An isoleucine sits on a loop between helices at the center of this site, flanked by a phenylalanine and a threonine, with a run of acidic side chains nearby. It belongs to a bacterial sensory transduction regulator from the Bacteroidota/Chlorobiota group, possibly a single domain of that protein. The binder is an antibody Fv. Every structure here is computed, and every gain, loss or tie is an estimate rather than a measurement.

Target sequence: MSHLDYIRTVEDAFKKLGINPNDAKAPIQGAWIFKRGSATIRVMLNSTPTSEGEQKTLAMMAHISEMPRRKQRQFFRRLLEMNSSFITERFEIFDNEIYLTASRYLEGLDSDEVVDMMKEISETADFVDDRIKKEFADAFGPPQPKSKK

Starting binder: VH: DVQLQESGPSLVKPSQTLSLTCSVTGDSVSSSYWSWIRKFPGNRLEYMGYVDSSRRTNYNPSLKSRISITRDTSKNQYYLDLNSVTTEDTATYYCANLRRYYWGQGTLVTVSA VL: DIVLTQSPATLSVTPGNSVSLSCRASQSVYIALHWYQQKSHESPRLLIKYIDVLESGIPSRFSGSGSGTDFTLSINSVETEDFGMYFCQQQHRGQITFGGGTKLEIK

The predicted pose of the binder on its target:
Amino acid sequence: MSHLDYIRTVEDAFKKLGINPNDAKAPIQGAWIFKRGSATIRVMLNSTPTSEGEQKTLAMMAHISEMPRRKQRQFFRRLLEMNSSFITERFEIFDNEIYLTASRYLEGLDSDEVVDMMKEISETADFVDDRIKKEFADAFGPPQPKSKK
Amino acid sequence: DVQLQESGPSLVKPSQTLSLTCSVTGDSVSSSYWSWIRKFPGNRLEYMGYVDSSRRTNYNPSLKSRISITRDTSKNQYYLDLNSVTTEDTATYYCANLRRYYWGQGTLVTVSA
Amino acid sequence: DIVLTQSPATLSVTPGNSVSLSCRASQSVYIALHWYQQKSHESPRLLIKYIDVLESGIPSRFSGSGSGTDFTLSINSVETEDFGMYFCQQQHRGQITFGGGTKLEIK
């Protein structure tokens, strides 16, 4: 399949979710951003060099949180522990913020598989968000005792 | 609603291949990962393996030489093949999605001469 | 392989009393530990996921605790419908195993 064919496959998946692909397009070609549940999700078509040539992938990144201001050691330990507990997703730091990511090869990709990836990462992101709010609520607030805005 | 239903023979002779089908409705076998689990007499559960959205498999090492798990997305089904069965393979076989915690009702397979 | 050892193998209890069931892992499974109940002639039912998260629709008398290698399922004030088999399950690094089970029976 060509690069344009993969773009159409991703855009067909957006349509199946009831999202206008033009509303989701990011400024960079082959990238989209949309919201589902509590998460903002970035979808990207990537080409990664390897020793065996170029690997073409679909990647999804769900924004989880800003970098915590406190309890960073405990927080990162927990994320690394969760990485070993999930089969299809993992945490990453990107642009100094916390993301949950999933990826797969483009070969053989159809739009139903993209829809399923979009749903799966959204569900895991919601679960993780609830757990972070429960365990690390005090890691993100301002350090001073002034009233909050 | 998501439903998983096992089907296949209830009796298999030793040395034959045990073949089961899981039919899935309400979800797609092309996403997530899909598993087979069995329960022996005496109530011990054994995880057998899964197939994932990229058609990769992960098998219990004790079964790796005899097991194959495959899927057919056009039928929305996935399959278990267990080669060279013995009477020790007599069990209730379940298909399951352990990501979303859905289980089939189970099917008893007896291995007997 | 990660072996899950459940104890006791059988636990006899009078309804109304509280019990704790143990699951020990041969190596750390971090948060990847779940608890299932299986009654006679039924499929396993998820009770608790990720150590301590109660599944929707499960009574609050069930709770989970533990960390790393040692995990506990607690049932406060056991009811007659709680008798049956209980299994722990882990999924660390995509390797899925079950414990040997604990039979909860009426004393």

Binder residues carry H: or L: for the heavy or light chain, numbered sequentially along each, and target residues have no prefix. Initially, H:Y33 and H:Y50 rest against the central isoleucine, I87, while H:R99 reaches the acidic side. The light chain covers the stretch from E81 to F86 and the helix bearing F127 and R131. Each variant is made from the running best and compared with it.

The first variant combines H:S28D, H:S32W and H:R99N. H:S28 has no lasting contact, H:S32 grazes E120, and H:R99 forms salt bridges with E89 and E120 and a hydrogen bond to T124. Predicted affinity decreases, and no reliable pose emerges. Lost charge pairing or tryptophan's bulk could be responsible, but their effects cannot be separated.

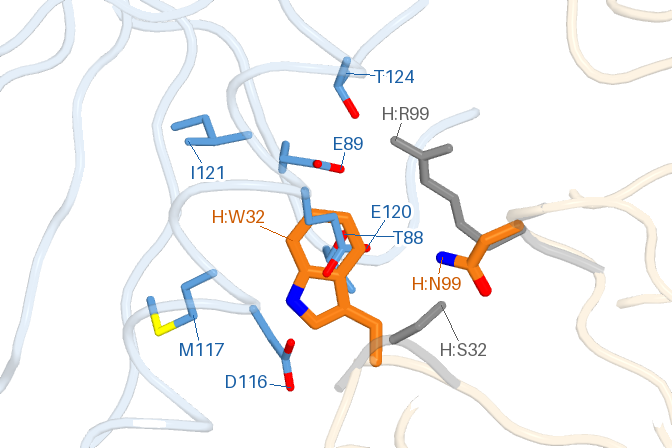
H:R99N and H:S32W overlaid on the earlier pose near E89, E120 and T124, with old side chains gray, new ones orange and target residues blue. Dashes in these pictures mark polar contacts in a single prediction; the description keeps to bonds found in a majority of the models.

L:V53D replaces a CDR-L2 valine that brushes R131. The variant is inferior by the score, with no dependable placement. Although aspartate could in principle pair with arginine, it may be costly beside the nonpolar ring of F127.

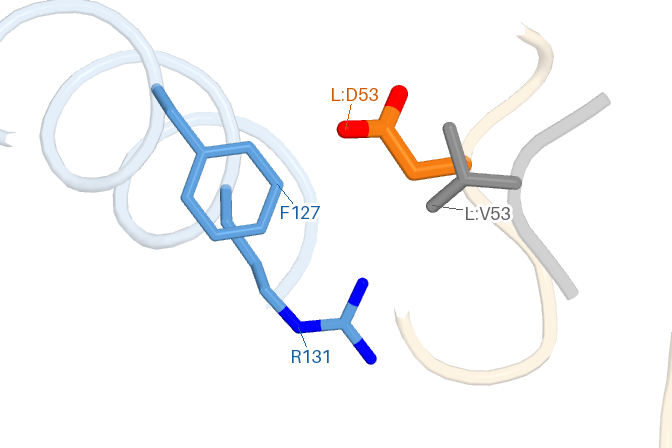
L:V53D beside F127 and R131.

L:A32S adds a hydroxyl to the alanine lying against S85. Predicted affinity is lower, and the binding geometry is uncertain. The spot may be too snug for anything larger than a methyl group.

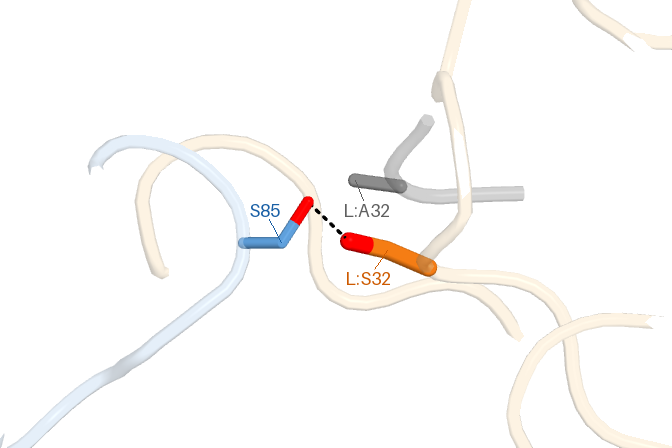
L:A32S beside S85.

Next come H:S30T, H:Y33K and H:R100S. H:Y33 packs against I87, while H:S30 and H:R100 only skim E113 and E120, respectively. The calculation disfavors the combination and cannot place it confidently. Losing the ring against I87 is a plausible cause, though it is not tested alone.

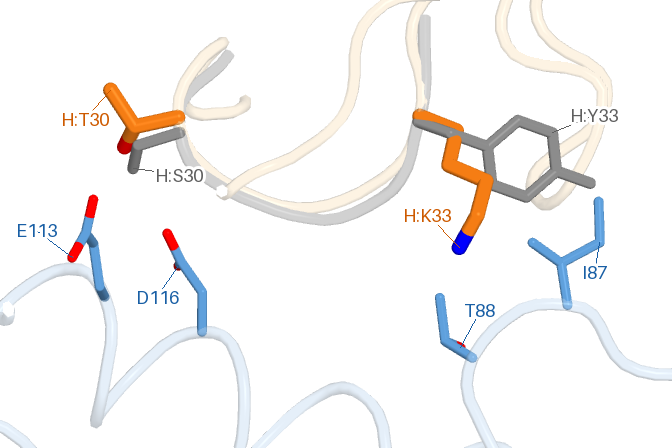
H:Y33K and H:S30T on the earlier pose, near I87, T88 and E113.

H:R99F exchanges the arginine that engages E89, E120 and T124 for a nonpolar ring. Predicted affinity is essentially unchanged, so the starting design stays. The pose shifts: H:F99 lies against I87, H:R100 pairs with E120, and L:K49 pairs with E123. These replacement salt bridges probably offset the loss.

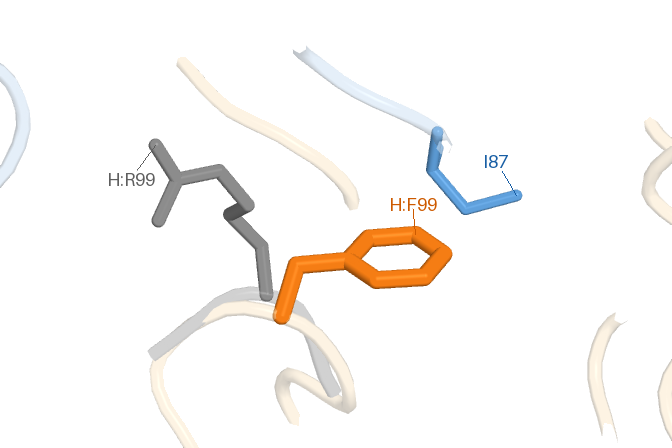
H:R99F near I87, with the old binder overlaid on the new pose.

H:S28A alters a serine with no persistent contact, and L:V53I lengthens the valine at the edge of R131. The pair is inferior by the score and yields no trustworthy pose. The contacts do not explain why such mild substitutions matter.

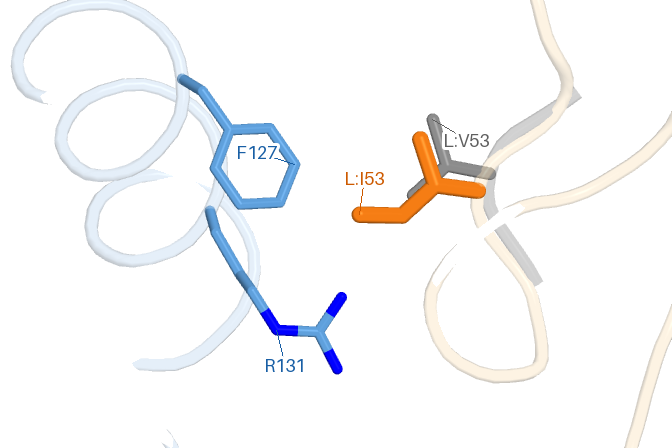
L:V53I on the earlier pose, beside F127 and R131.

H:S31G removes a CDR-H1 side chain that rests on D116. Predicted affinity increases, and this variant becomes the running best. The glycine only grazes E113, and H:D27 now lies near the like-charged D116. Neither accounts for the gain, though glycine's flexibility may help the loop settle.

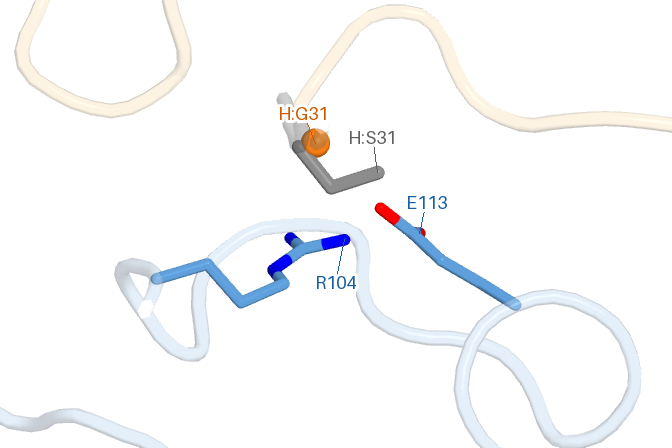
H:S31G near R104 and E113, with the old binder overlaid on the new pose.

L:I31F enlarges a residue that now packs against S85 and F127, and L:G94S changes a glycine lightly touching S84 and I87. The calculation finds little difference, and neither is kept. L:F31 meets R78, M82 and R131 and hydrogen-bonds through its backbone to S85, while L:S94 skims I87. H:Y50 loses I87, so gains and losses may cancel.

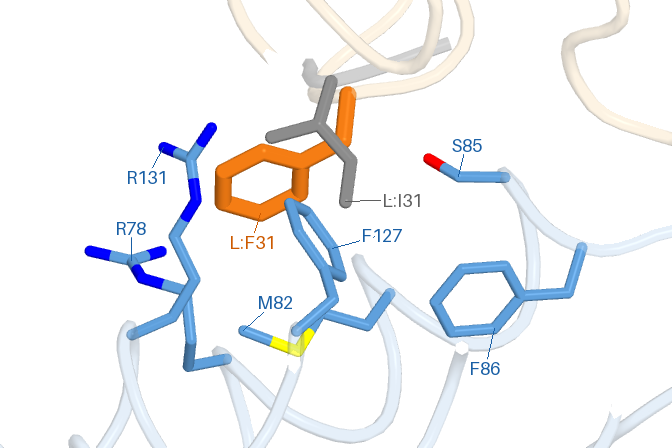
L:I31F among R78, M82, S85, F127 and R131.

H:S30F and H:Y33E replace a serine brushing R104 and E113 and the tyrosine resting on I87 and T88. Predicted affinity decreases sharply, with no credible pose. As with lysine earlier, a charge at H:33 seems a poor partner for isoleucine, although the bulky H:F30 may contribute.

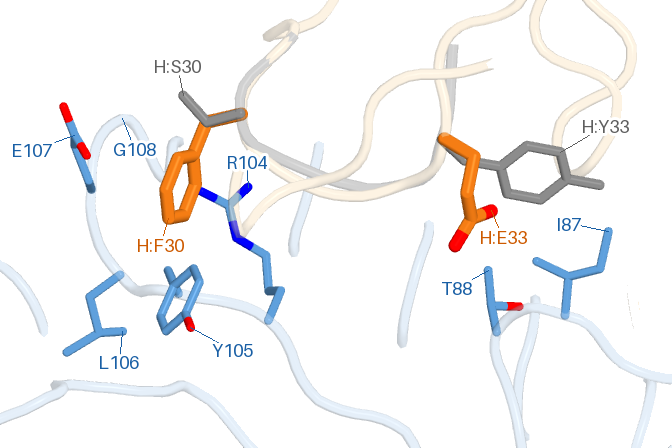
H:S30F and H:Y33E on the earlier pose, near I87, T88 and R104.

In CDR-H2, H:Y50N shortens the other tyrosine against I87, and H:S54V changes a serine in faint contact with Y105. This variant is strongly disfavored by the calculation, and its placement is unresolved. Less cover for I87 may matter, but H:Y50 lost that contact in the L:I31F variant without a net penalty, so the cause is unclear.

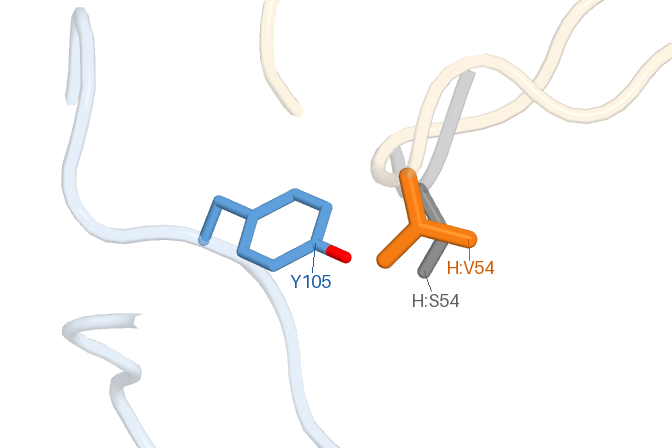
H:S54V on the earlier pose, beside Y105.

H:D27Y replaces the aspartate near D116, and H:R99Y replaces the arginine contacting E89, E120 and T124. The variant is far superior by the score and becomes the running best. H:Y27 lies against D112 and E113 and hydrogen-bonds to D116. H:Y99 packs on T88 and E120, with a hydrogen bond to T88. Elsewhere, H:S30 bonds to the G108 backbone and L:I31 gains contacts with M82 and S85, while H:Y50 leaves I87. Relief of charge repulsion at H:27 is a likely contributor, but neither substitution is isolated.

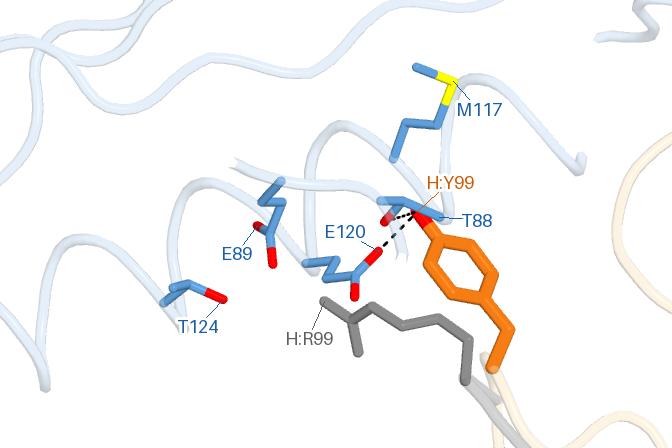
H:R99Y among T88, E89, E120 and T124.

H:Y27E, H:S53D and L:A32W follow. H:Y27 engages D112, E113 and D116, H:S53 grazes R104, and L:A32 sits against S85 with a backbone hydrogen bond. Predicted affinity is much lower. The binder adopts a different pose, with neither new acid in steady contact and L:W32 against D23, K25, A26, P27 and I33. Renewed repulsion and crowding at S85 could each disrupt the original fit.

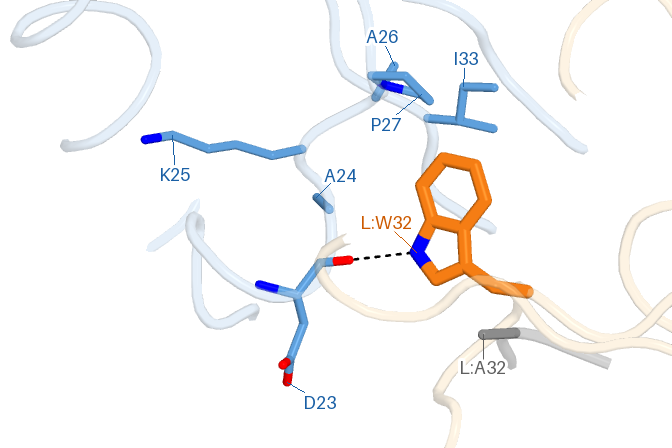
L:A32W near D23, K25, P27 and I33, with the old binder overlaid on the new pose.

H:G26R changes a glycine just touching D112. It comes with L:Y50V, at a tyrosine that packs against S85, F86 and F127 and makes a backbone hydrogen bond to R131. The variant is markedly inferior by the score and has no convincing pose. Valine probably cannot span this aromatic patch, though losing glycine may also strain CDR-H1.

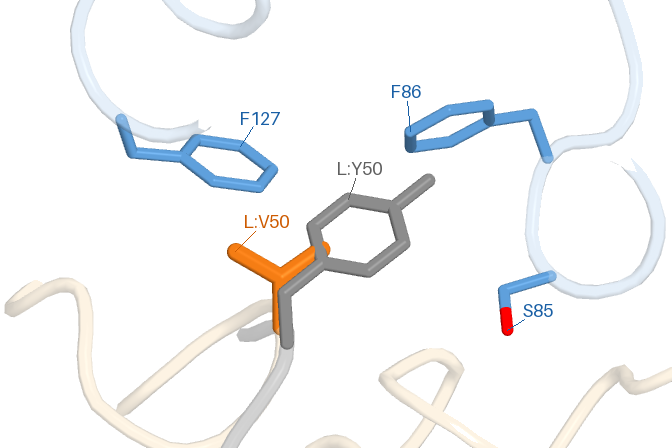
L:Y50V on the earlier pose, beside S85, F86 and F127.

H:Y99R, H:R100K and L:Y30P replace, respectively, the tyrosine on T88 and E120, an arginine now paired with D116, and a tyrosine against E81. Predicted affinity is higher, and all are carried forward. H:R99 forms salt bridges with E89 and E123 and hydrogen-bonds to T124 and the E120 backbone. H:K100 also pairs with E123, and L:P30 stays on E81 while adding a backbone hydrogen bond to R78. H:S28 reaches D112 and H:S32 bonds to D116 and E120, whereas H:S30 releases G108 and L:I31 releases S85. Better charge matching may explain the gain, but no single substitution can claim it.

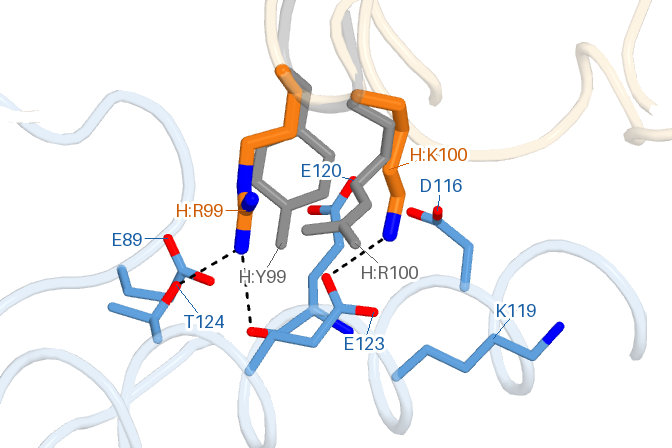
H:Y99R and H:R100K near E89, D116, E120 and E123, with the old binder overlaid on the new pose.

This design is the overall best, with much higher predicted affinity than the start and a confidently modelled interface. It retains H:D27Y, H:S31G, H:R100K and L:Y30P, with arginine restored at H:99.

Final binder: VH: DVQLQESGPSLVKPSQTLSLTCSVTGYSVSGSYWSWIRKFPGNRLEYMGYVDSSRRTNYNPSLKSRISITRDTSKNQYYLDLNSVTTEDTATYYCANLRKYYWGQGTLVTVSA VL: DIVLTQSPATLSVTPGNSVSLSCRASQSVPIALHWYQQKSHESPRLLIKYIDVLESGIPSRFSGSGSGTDFTLSINSVETEDFGMYFCQQQHRGQITFGGGTKLEIK

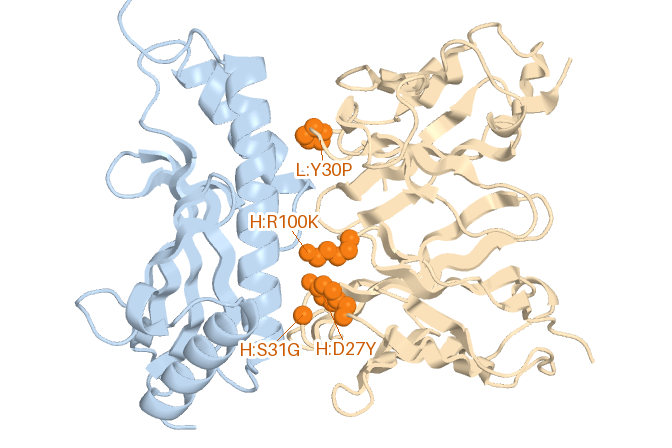
The final complex, with the target pale blue, the binder pale orange and side chains that differ from the start as orange spheres.

Against this target, the predictions favor aromatic cover for the nonpolar patches: H:Y33 and H:Y50 at I87, and L:Y50 at F86 and F127. The acidic face takes positive side chains at H:99 and H:100, near E89, E120 and E123, although H:99 also tolerates an aromatic ring. Near D116, the favored designs have tyrosine at H:27 and glycine at H:31. Along the light chain, they keep alanine at L:32 against S85, valine at L:53 against F127, and aspartate at L:52 facing R131 and K134, with L:P30 by E81 and CDR-L3 hydrogen-bonding to S84 and S85.

The calculations argue against enlarging L:32 or placing an acid at L:53. More tentatively, because those substitutions came in groups, they also disfavor an acid at H:27, a charge at H:33, and shrinking either H:Y50 or L:Y50.